# Antibody Fv variants against an HK97 gp10 family phage protein

The target was an HK97 gp10 family phage protein from Streptomyces: MSAAATRRARRRAAATVLRTRRAENRAHRDAATRVKVSDFLAGLGMEEQDINRFGSWAGKYIVSEYRAANYGHEPRKTRKRTKPVKGYPEGRWIKVNIYRATDPALIAGARKYKRTAEYVPAA

The starting Fv, with each chain numbered sequentially, was: VH: QVQLVQSGAEVKKPGASVKVSCKASGYTFTNYAIHWVRQAPGQGLEWMGLINIKFDFSKYNEKFRGKATMTSDTSASTAYMELSSLRSDDTAVYYCARQARMKNPLDYWGQGTTVTVSS VL: DIVMTQSPSTLSASVGDRVTITCKASQDISNYLAWYQQKPGKAPKLLISDVSKLQSGVPSRFSGSGSGTEFTLTISSLQPDDFATYFCQQLSGSSLTFGQGTKLEIK

Modelled complex:
């Protein structure tokens, strides 16, 4: 391999490392700005008891709006530990959807569910 | 140290518009809602509405729907309120104030912006 | 809208007096009530949240009580610095309404 070919290979490797690091930085920022449905419902002013009761259904309306706006793609997920339940005194790990805090699906979905619609500001 | 610094006093003629700014410092701007409250001369406090910056929605007192427009610029940590079609009874001091979560109180207030509408 | 009615509108008192200001809500607001103090030419200052929780730096002579529809702010021994206008605010409803205010004046 010539000296010139070696320099080109090193420049290409460095560019790849830089692109990879930039992509990783974008992914960390995106993850840091994302919220669970429960965080959003609390932001609307729902009490924790009502979030526990109605949050799962609210989530179904929200994900339906997300899929409709995103060509059927699924939102990102994160893991969360549930509250203690029968058989699981420390709670269970489950996967939950996360959304950008300003994702239109959050408002649109919450507006369509009777139990959360009353918290959504008028258009 | 939390601080909300509002733009200076404004004198306007009837029919004009005004845009009041509220610059936040000392905290994470996107984690708090900004409320707007007015006080006419010699009168009490009147809640106008809020902007929830994190989730990007606004909630208005019906009295001010269509009259007030609440916006923010996250890169400048600044909230704005624009009043349109000003009348003499819009003469008041306008305050911004922050709220941590819904149903929490307004824990820090701006110094107020006096808007005077006279012909 | 939830209407908040304060009484009295004006209260004259002397330094050292115990004073009580009442705020009534037109419907149950649970414990979603705050009290603010405002001095002339100044912004309001949060005194009490959740009916009875003193904000940091607020003197212990201030206290709040009540629940549901009727709430009180009490100053156990009035100081010169306490002459101001006081507002309650409900944080339960869709519009976050204030009481009309109580002006506390020196006798």
């Amino acid at each position: 391999m010539s000296a010139a070919a070696t320099r080109r290979a090193r420049r290409r490797a460095a560019a790849t490392v830089l692109r990879t690091r930039r992509a990783e930085n974008r992914a960390h920022r995106d993850a840091a700005t994302r919220v669970k449905v429960s965080d959003f419902l609390a932001g609307l002013g729902m009490e924790e008891q009502d979030i526990n009761r109605f949050g799962s259904w609210a989530g179904k309306y929200i994900v339906s709006e997300y899929r409709a706006a995103n060509y059927g793609h699924e939102p990102r997920k994160t893991r969360k530990r549930t509250k203690p339940v029968k058989g699981y005194p420390e709670g269970r790990w489950i996967k939950v959807n996360i959304y950008r805090a300003t994702d239109p699906a959050l408002i649109a979905g919450a507006r369509k569910y009777k139990r959360t619609a009353e918290y959504v500001p008028a258009a | 140290q939390v601080q909300l610094v509002q733009s200076g006093a404004e004198v306007k003629k009837p029919g004009a518009s005004v845009k009041v700014s509220c610059k936040a410092s000392g905290y994470t701007f996107t984690n708090y809602a900004i409320h707007w409250v007015r006080q006419a001369p010699g009168q009490g406090l009147e809640w106008m509405g809020l902007i929830n910056i994190k989730f990007d929605f606004s909630k208005y007192n019906e009295k001010f729907r269509g009259k007030a427009t609440m916006t923010s610029d996250t890169s400048a940590s600044t909230a704005y309120m624009e009043l349109s079609s000003l009348r003499s009874d819009d003469t008041a001091v306008y305050y911004c104030a922050r709220q941590a979560r819904m149903k929490n109180p307004l824990d820090y207030w701006g110094q107020g912006t006096t808007v005077t509408v006279s012909s | 809208d939830i209407v908040m009615t304060q009484s009295p509108s004006t209260l004259s008192a002397s330094v050292g007096d115990r004073v009580t200001i009442t705020c009534k809500a037109s419907q149950d607001i649970s414990n979603y009530l705050a009290w603010y103090q405002q001095k002339p030419g100044k912004a309001p200052k949060l005194l009490i949240s959740d009916v009875s929780k003193l904000q940091s730096g607020v003197p212990s002579r201030f206290s709040g009580s009540g629940s549901g529809t009727e709430f009180t702010l009490t100053i156990s021994s009035l100081q010169p610095d306490d002459f101001a206008t006081y507002f309650c605010q409900q944080l339960s409803g869709s519009s976050l309404t204030f009481g009309q205010g109580t002006k506390l004046e020196i006798k």

All structures and binding effects are model predictions, and experiments might show otherwise.

## Heavy-chain A33->Q

Heavy-chain A33->Q, placed in the starting Fv as the first reference, seemed favorable to predicted binding. In CDR-H1, alanine had made no stable contact, and glutamine only grazed target L44. Nearby, heavy-chain N52 and K59 gained hydrogen bonds to the backbones of target G43 and E118, respectively, and heavy-chain F57 reached target V120, while heavy-chain F55 left target A101. The benefit may therefore have come from better seating of CDR-H2. This mutant became the reference.

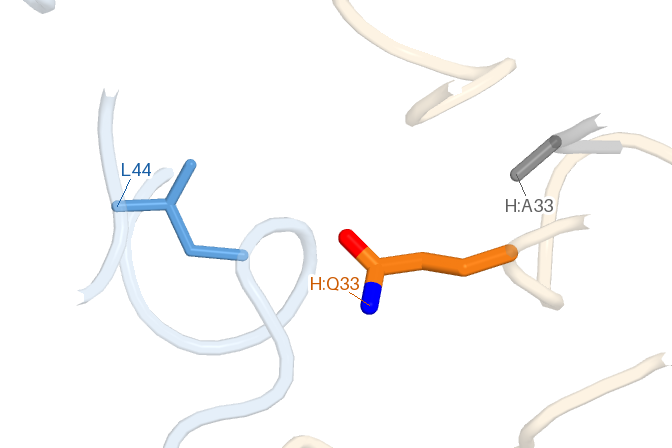
Heavy-chain A33->Q, with the old side chain in gray, the new one in orange and target L44 in blue. The close-ups each come from a single predicted structure, whose polar contacts are dashed; the discussion ignores those that don't recur across predictions.

## Heavy-chain K103->N

For the heavy-chain K103->N mutant, binding was expected to be weaker than the reference's. The CDR-H3 lysine had formed a salt bridge with target E118, whereas the shorter, neutral asparagine found no lasting partner. New contacts from heavy-chain F55 to target A101 and from heavy-chain M102 to target G45 and E118 apparently did not compensate. Lysine was kept.

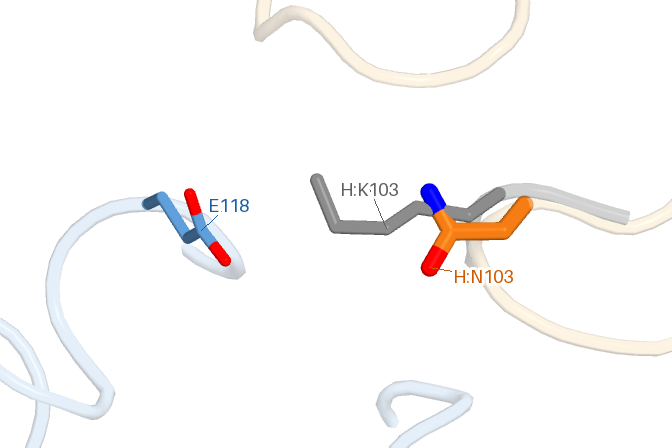
Heavy-chain K103->N beside target E118.

## Heavy-chain R101->Y/N104->Q

The modelled effect of heavy-chain R101->Y/N104->Q on target binding was unfavorable. In CDR-H3, R101 had rested against target G45 and E47, hydrogen-bonded to the M46 backbone and formed a salt bridge with E47. Tyrosine kept only the G45 contact, and glutamine lost N104's faint touch on E47. The pose shifted, and heavy-chain N52 lost its bond to target G43. Removing a positive charge beside a glutamate plausibly contributed, although neither swap was tested alone. Both were dropped.

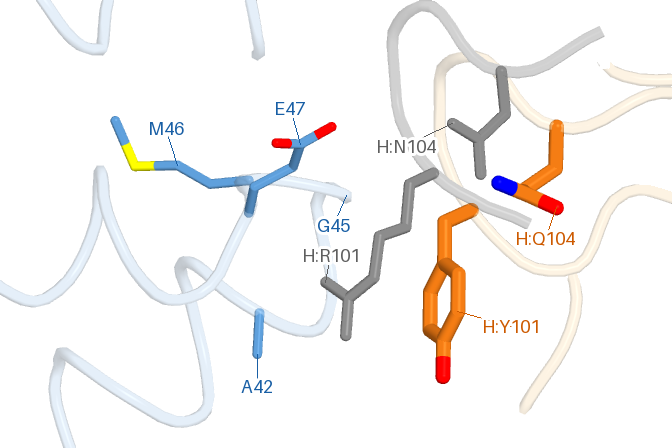
Heavy-chain R101->Y/N104->Q with target A42, G45, M46 and E47.

## Heavy-chain F57->I/R101->E

With heavy-chain F57->I/R101->E, predicted affinity was greatly diminished versus the reference. F57, in CDR-H2, had nestled against target L44, I107, V120 and P121. The mutant could not be placed reliably, so its contacts were unknown. Loss of the ring, repulsion between the new glutamate and target E47, or both could have been responsible. Neither swap was kept.

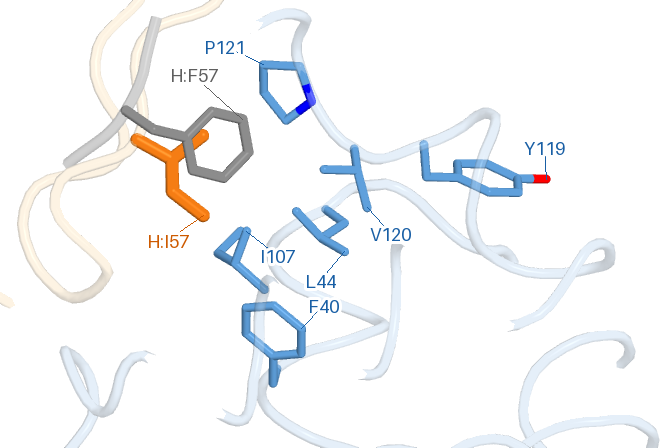
Heavy-chain F57->I with target F40, L44, I107, Y119, V120 and P121.

## Heavy-chain F57->W

Heavy-chain F57->W was predicted to be a major setback. No dependable pose emerged, even though tryptophan is also aromatic. Its larger ring system may not have fitted the hydrophobic patch that accommodated phenylalanine. The reference was unchanged.

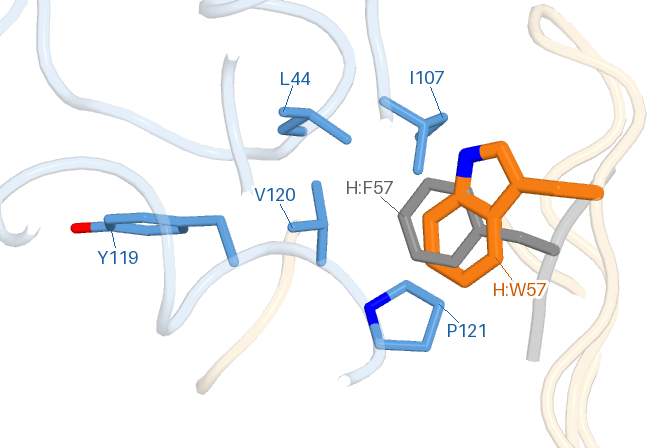
Heavy-chain F57->W with target L44, I107, Y119, V120 and P121.

## Heavy-chain F57->V/N104->H

Per the model, heavy-chain F57->V/N104->H probably lowered affinity sharply. The binding geometry became uncertain. Because F57 had been well engaged while N104 only brushed target E47, the small valine was the likelier cause, though this pair alone could not establish that. Both swaps were discarded.

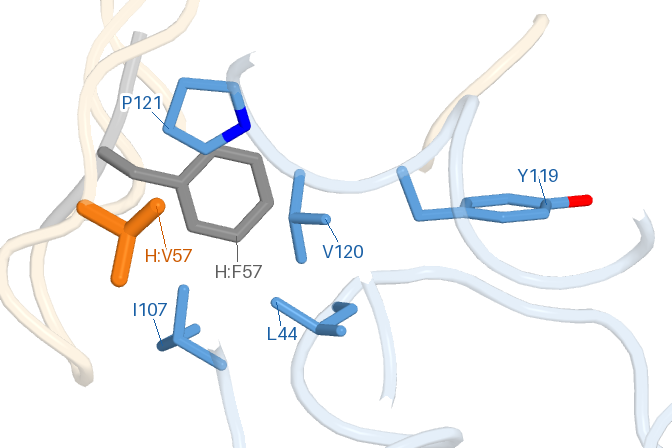
Heavy-chain F57->V with target L44, I107, Y119, V120 and P121.

## Heavy-chain F55->N

Heavy-chain F55->N, when placed in the reference, seemed highly unfavorable to computed binding. This CDR-H2 phenylalanine had lain against target F40 and G43, on a helix where glycine leaves room for a flat ring. The mutant had no reliable pose, suggesting that a small polar amide could not replace that packing. Phenylalanine stayed.

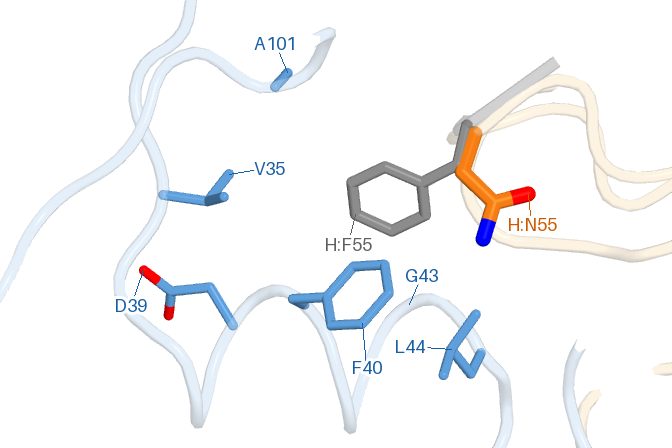
Heavy-chain F55->N, laid onto the earlier design's pose, with target V35, D39, F40, G43, L44 and A101.

## Light-chain S30->Y

For the light-chain S30->Y mutant, expected binding was on par with the reference's. Neither serine nor the much larger tyrosine engaged the target consistently from this CDR-L1 position. The swap was not carried forward.

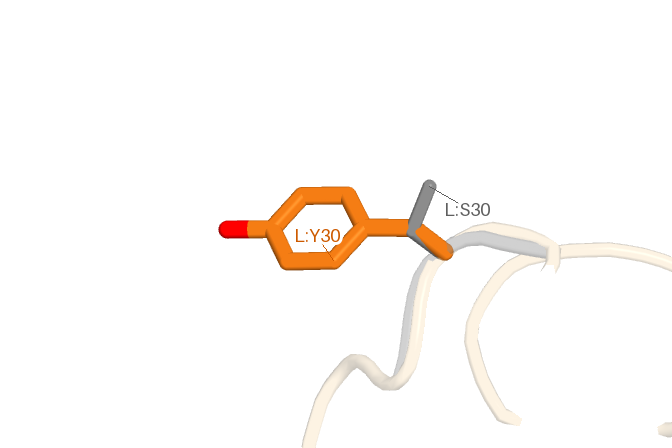
Light-chain S30->Y, with the old binder laid onto the new pose and no target residue close enough to draw.

## Heavy-chain M102->H/N104->R

The computed effect of heavy-chain M102->H/N104->R on target binding was favorable. Histidine preserved methionine's backbone-to-backbone hydrogen bond with target G45 and its contact with Y119, and added packing and a hydrogen bond with E118. Arginine turned a marginal contact with target E47 into a salt bridge, while heavy-chain R101 lost its bond to the target M46 backbone. Both CDR-H3 swaps plausibly suited this acidic surface, but their shares could not be separated. This mutant became the reference.

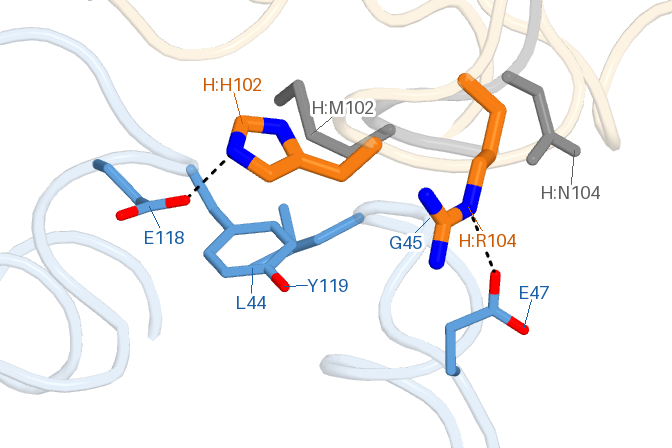
Heavy-chain M102->H/N104->R with target L44, G45, E47, E118 and Y119.

## Heavy-chain F57->M

With heavy-chain F57->M, modelled affinity fell far below that of the new reference. The complex had no trustworthy pose. Methionine is hydrophobic but flexible, and presumably lacked the rigid, flat face that phenylalanine offered target L44, I107, V120 and P121. The swap was dropped.

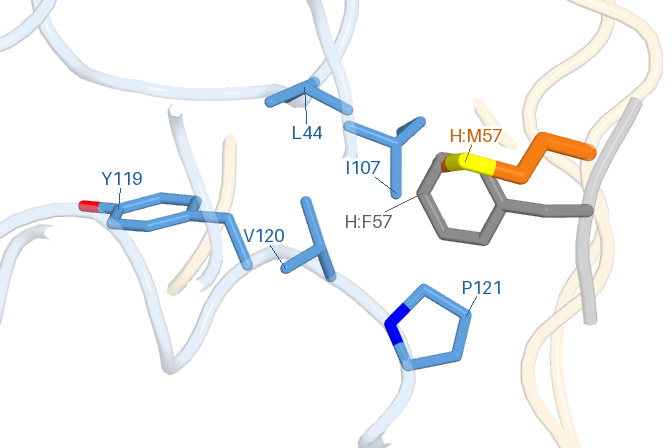
Heavy-chain F57->M with target L44, I107, Y119, V120 and P121.

## Heavy-chain F57->V

Heavy-chain F57->V alone was likely a severe setback for predicted binding. Placement on the target was again uncertain, this time without an accompanying swap. The short, branched valine probably could not span the hydrophobic patch, and the reference stood.

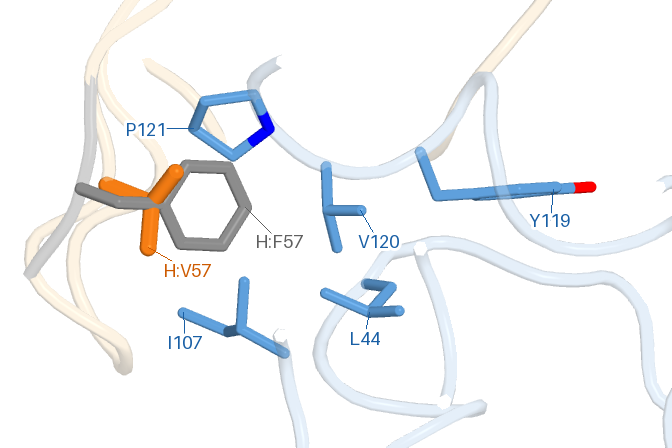
Heavy-chain F57->V, laid onto the earlier design's pose, with target L44, I107, Y119, V120 and P121.

## Heavy-chain R101->G

According to the model, heavy-chain R101->G probably lowered affinity a great deal. Glycine lost arginine's packing and salt bridge with target E47, and may also have loosened CDR-H3. Heavy-chain K59 came away from target V120 and P121, although heavy-chain H102 gained interactions with target G45 and Y119. The swap was not kept.

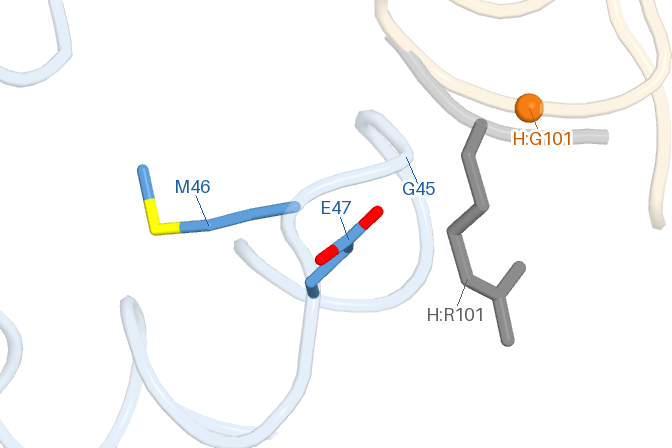
Heavy-chain R101->G with target G45, M46 and E47.

## Heavy-chain F57->A

Heavy-chain F57->A, introduced into the reference, appeared strongly unfavorable to predicted binding. No convincing pose was obtained. A methyl group would presumably leave most of the ring's place on the target empty. Phenylalanine was retained.

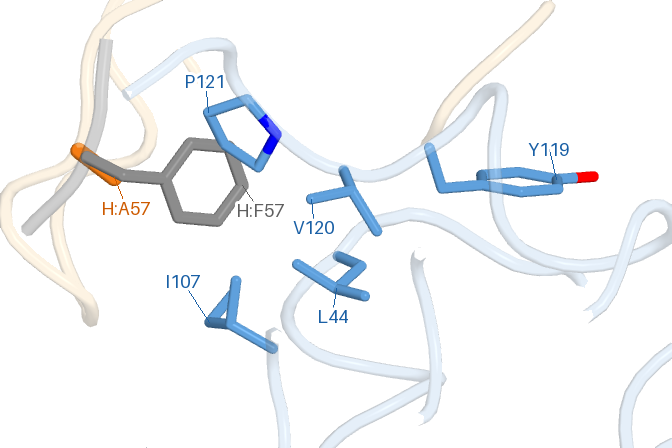
Heavy-chain F57->A with target L44, I107, Y119, V120 and P121.

## Heavy-chain S58->L

For the heavy-chain S58->L mutant, binding was expected to be far weaker than the reference's. Both residues only skimmed target P121, so direct contact did not explain the result. However, heavy-chain N52 and K59 lost their hydrogen bonds to the target backbone and heavy-chain F57 lost target V120, while heavy-chain D56 met target T102. The bulkier leucine may have unsettled CDR-H2. Serine was kept.

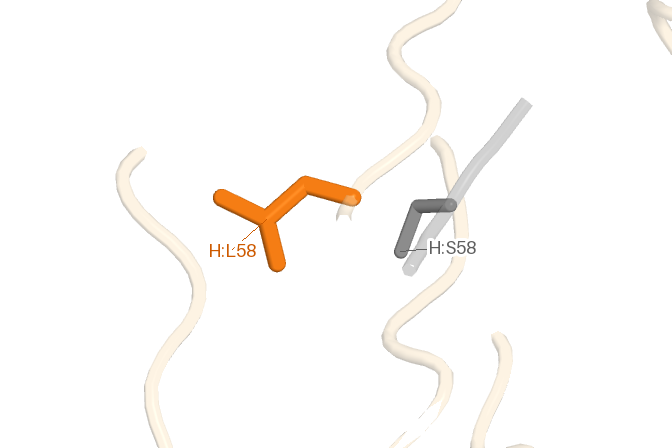
Heavy-chain S58->L, with no target residue close enough to draw.

## Heavy-chain R101->K

The predicted effect of heavy-chain R101->K on target binding was favorable. Lysine stayed against target E47 and added contact with G45, but did not retain arginine's salt bridge. The contacts thus explained the gain only partly. A slimmer, still positive side chain may have fitted better while heavy-chain R104 paired with target E47. This mutant became the reference.

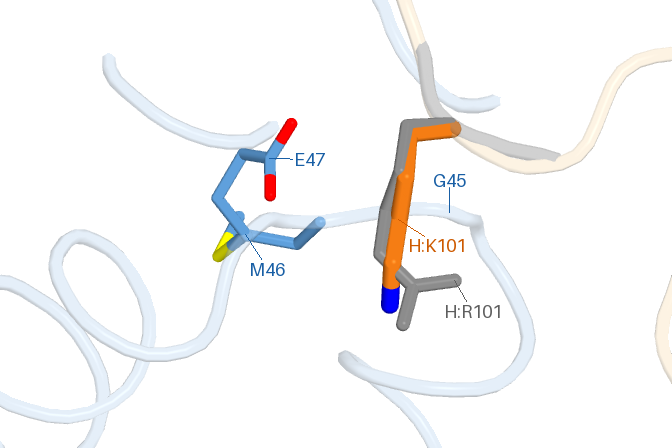
Heavy-chain R101->K with target G45, M46 and E47, the old binder laid onto the new pose.

## Light-chain L91->Q

With light-chain L91->Q, computed affinity remained about that of the reference. Neither residue held a persistent target contact from CDR-L3, which probably made the change in polarity unimportant. The swap was not adopted.

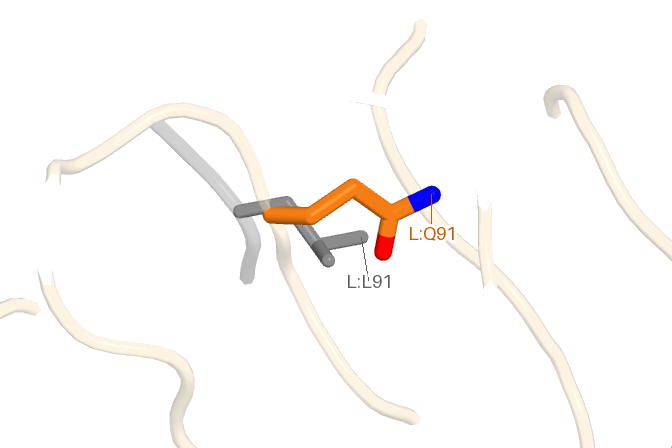
Light-chain L91->Q, with no target residue near enough to draw.

## Final design and target preferences

The best design carried heavy-chain A33->Q/R101->K/M102->H/N104->R. It had a confidently modelled interface and was predicted to bind far better than the starting Fv.

Its sequence was: VH: QVQLVQSGAEVKKPGASVKVSCKASGYTFTNYQIHWVRQAPGQGLEWMGLINIKFDFSKYNEKFRGKATMTSDTSASTAYMELSSLRSDDTAVYYCARQAKHKRPLDYWGQGTTVTVSS VL: DIVMTQSPSTLSASVGDRVTITCKASQDISNYLAWYQQKPGKAPKLLISDVSKLQSGVPSRFSGSGSGTEFTLTISSLQPDDFATYFCQQLSGSSLTFGQGTKLEIK

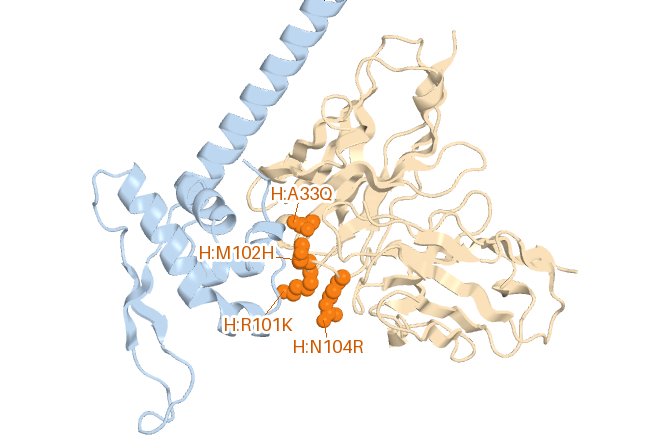
The final complex, with the target in pale blue, the binder in pale orange and side chains that differ from the start as orange spheres.

The predictions favored an interface carried by the heavy chain. Its hydrophobic part needed phenylalanine at position 55, against target F40 and G43, and at position 57, against target L44, I107, V120 and P121. Heavy-chain N52 and K59 bonded to the target backbone, apparently helped by glutamine at 33, and heavy-chain D56 paired with target R29. Facing target E47 and E118, the predictions favored a positive CDR-H3, with lysines at 101 and 103 and the combination of histidine at 102 and arginine at 104.

They argued against smaller, larger or more flexible replacements at heavy-chain 57, a small polar residue at 55, leucine's bulk at 58, and removal of the long basic side chains at 101 or 103. The two light-chain swaps offered no predicted advantage.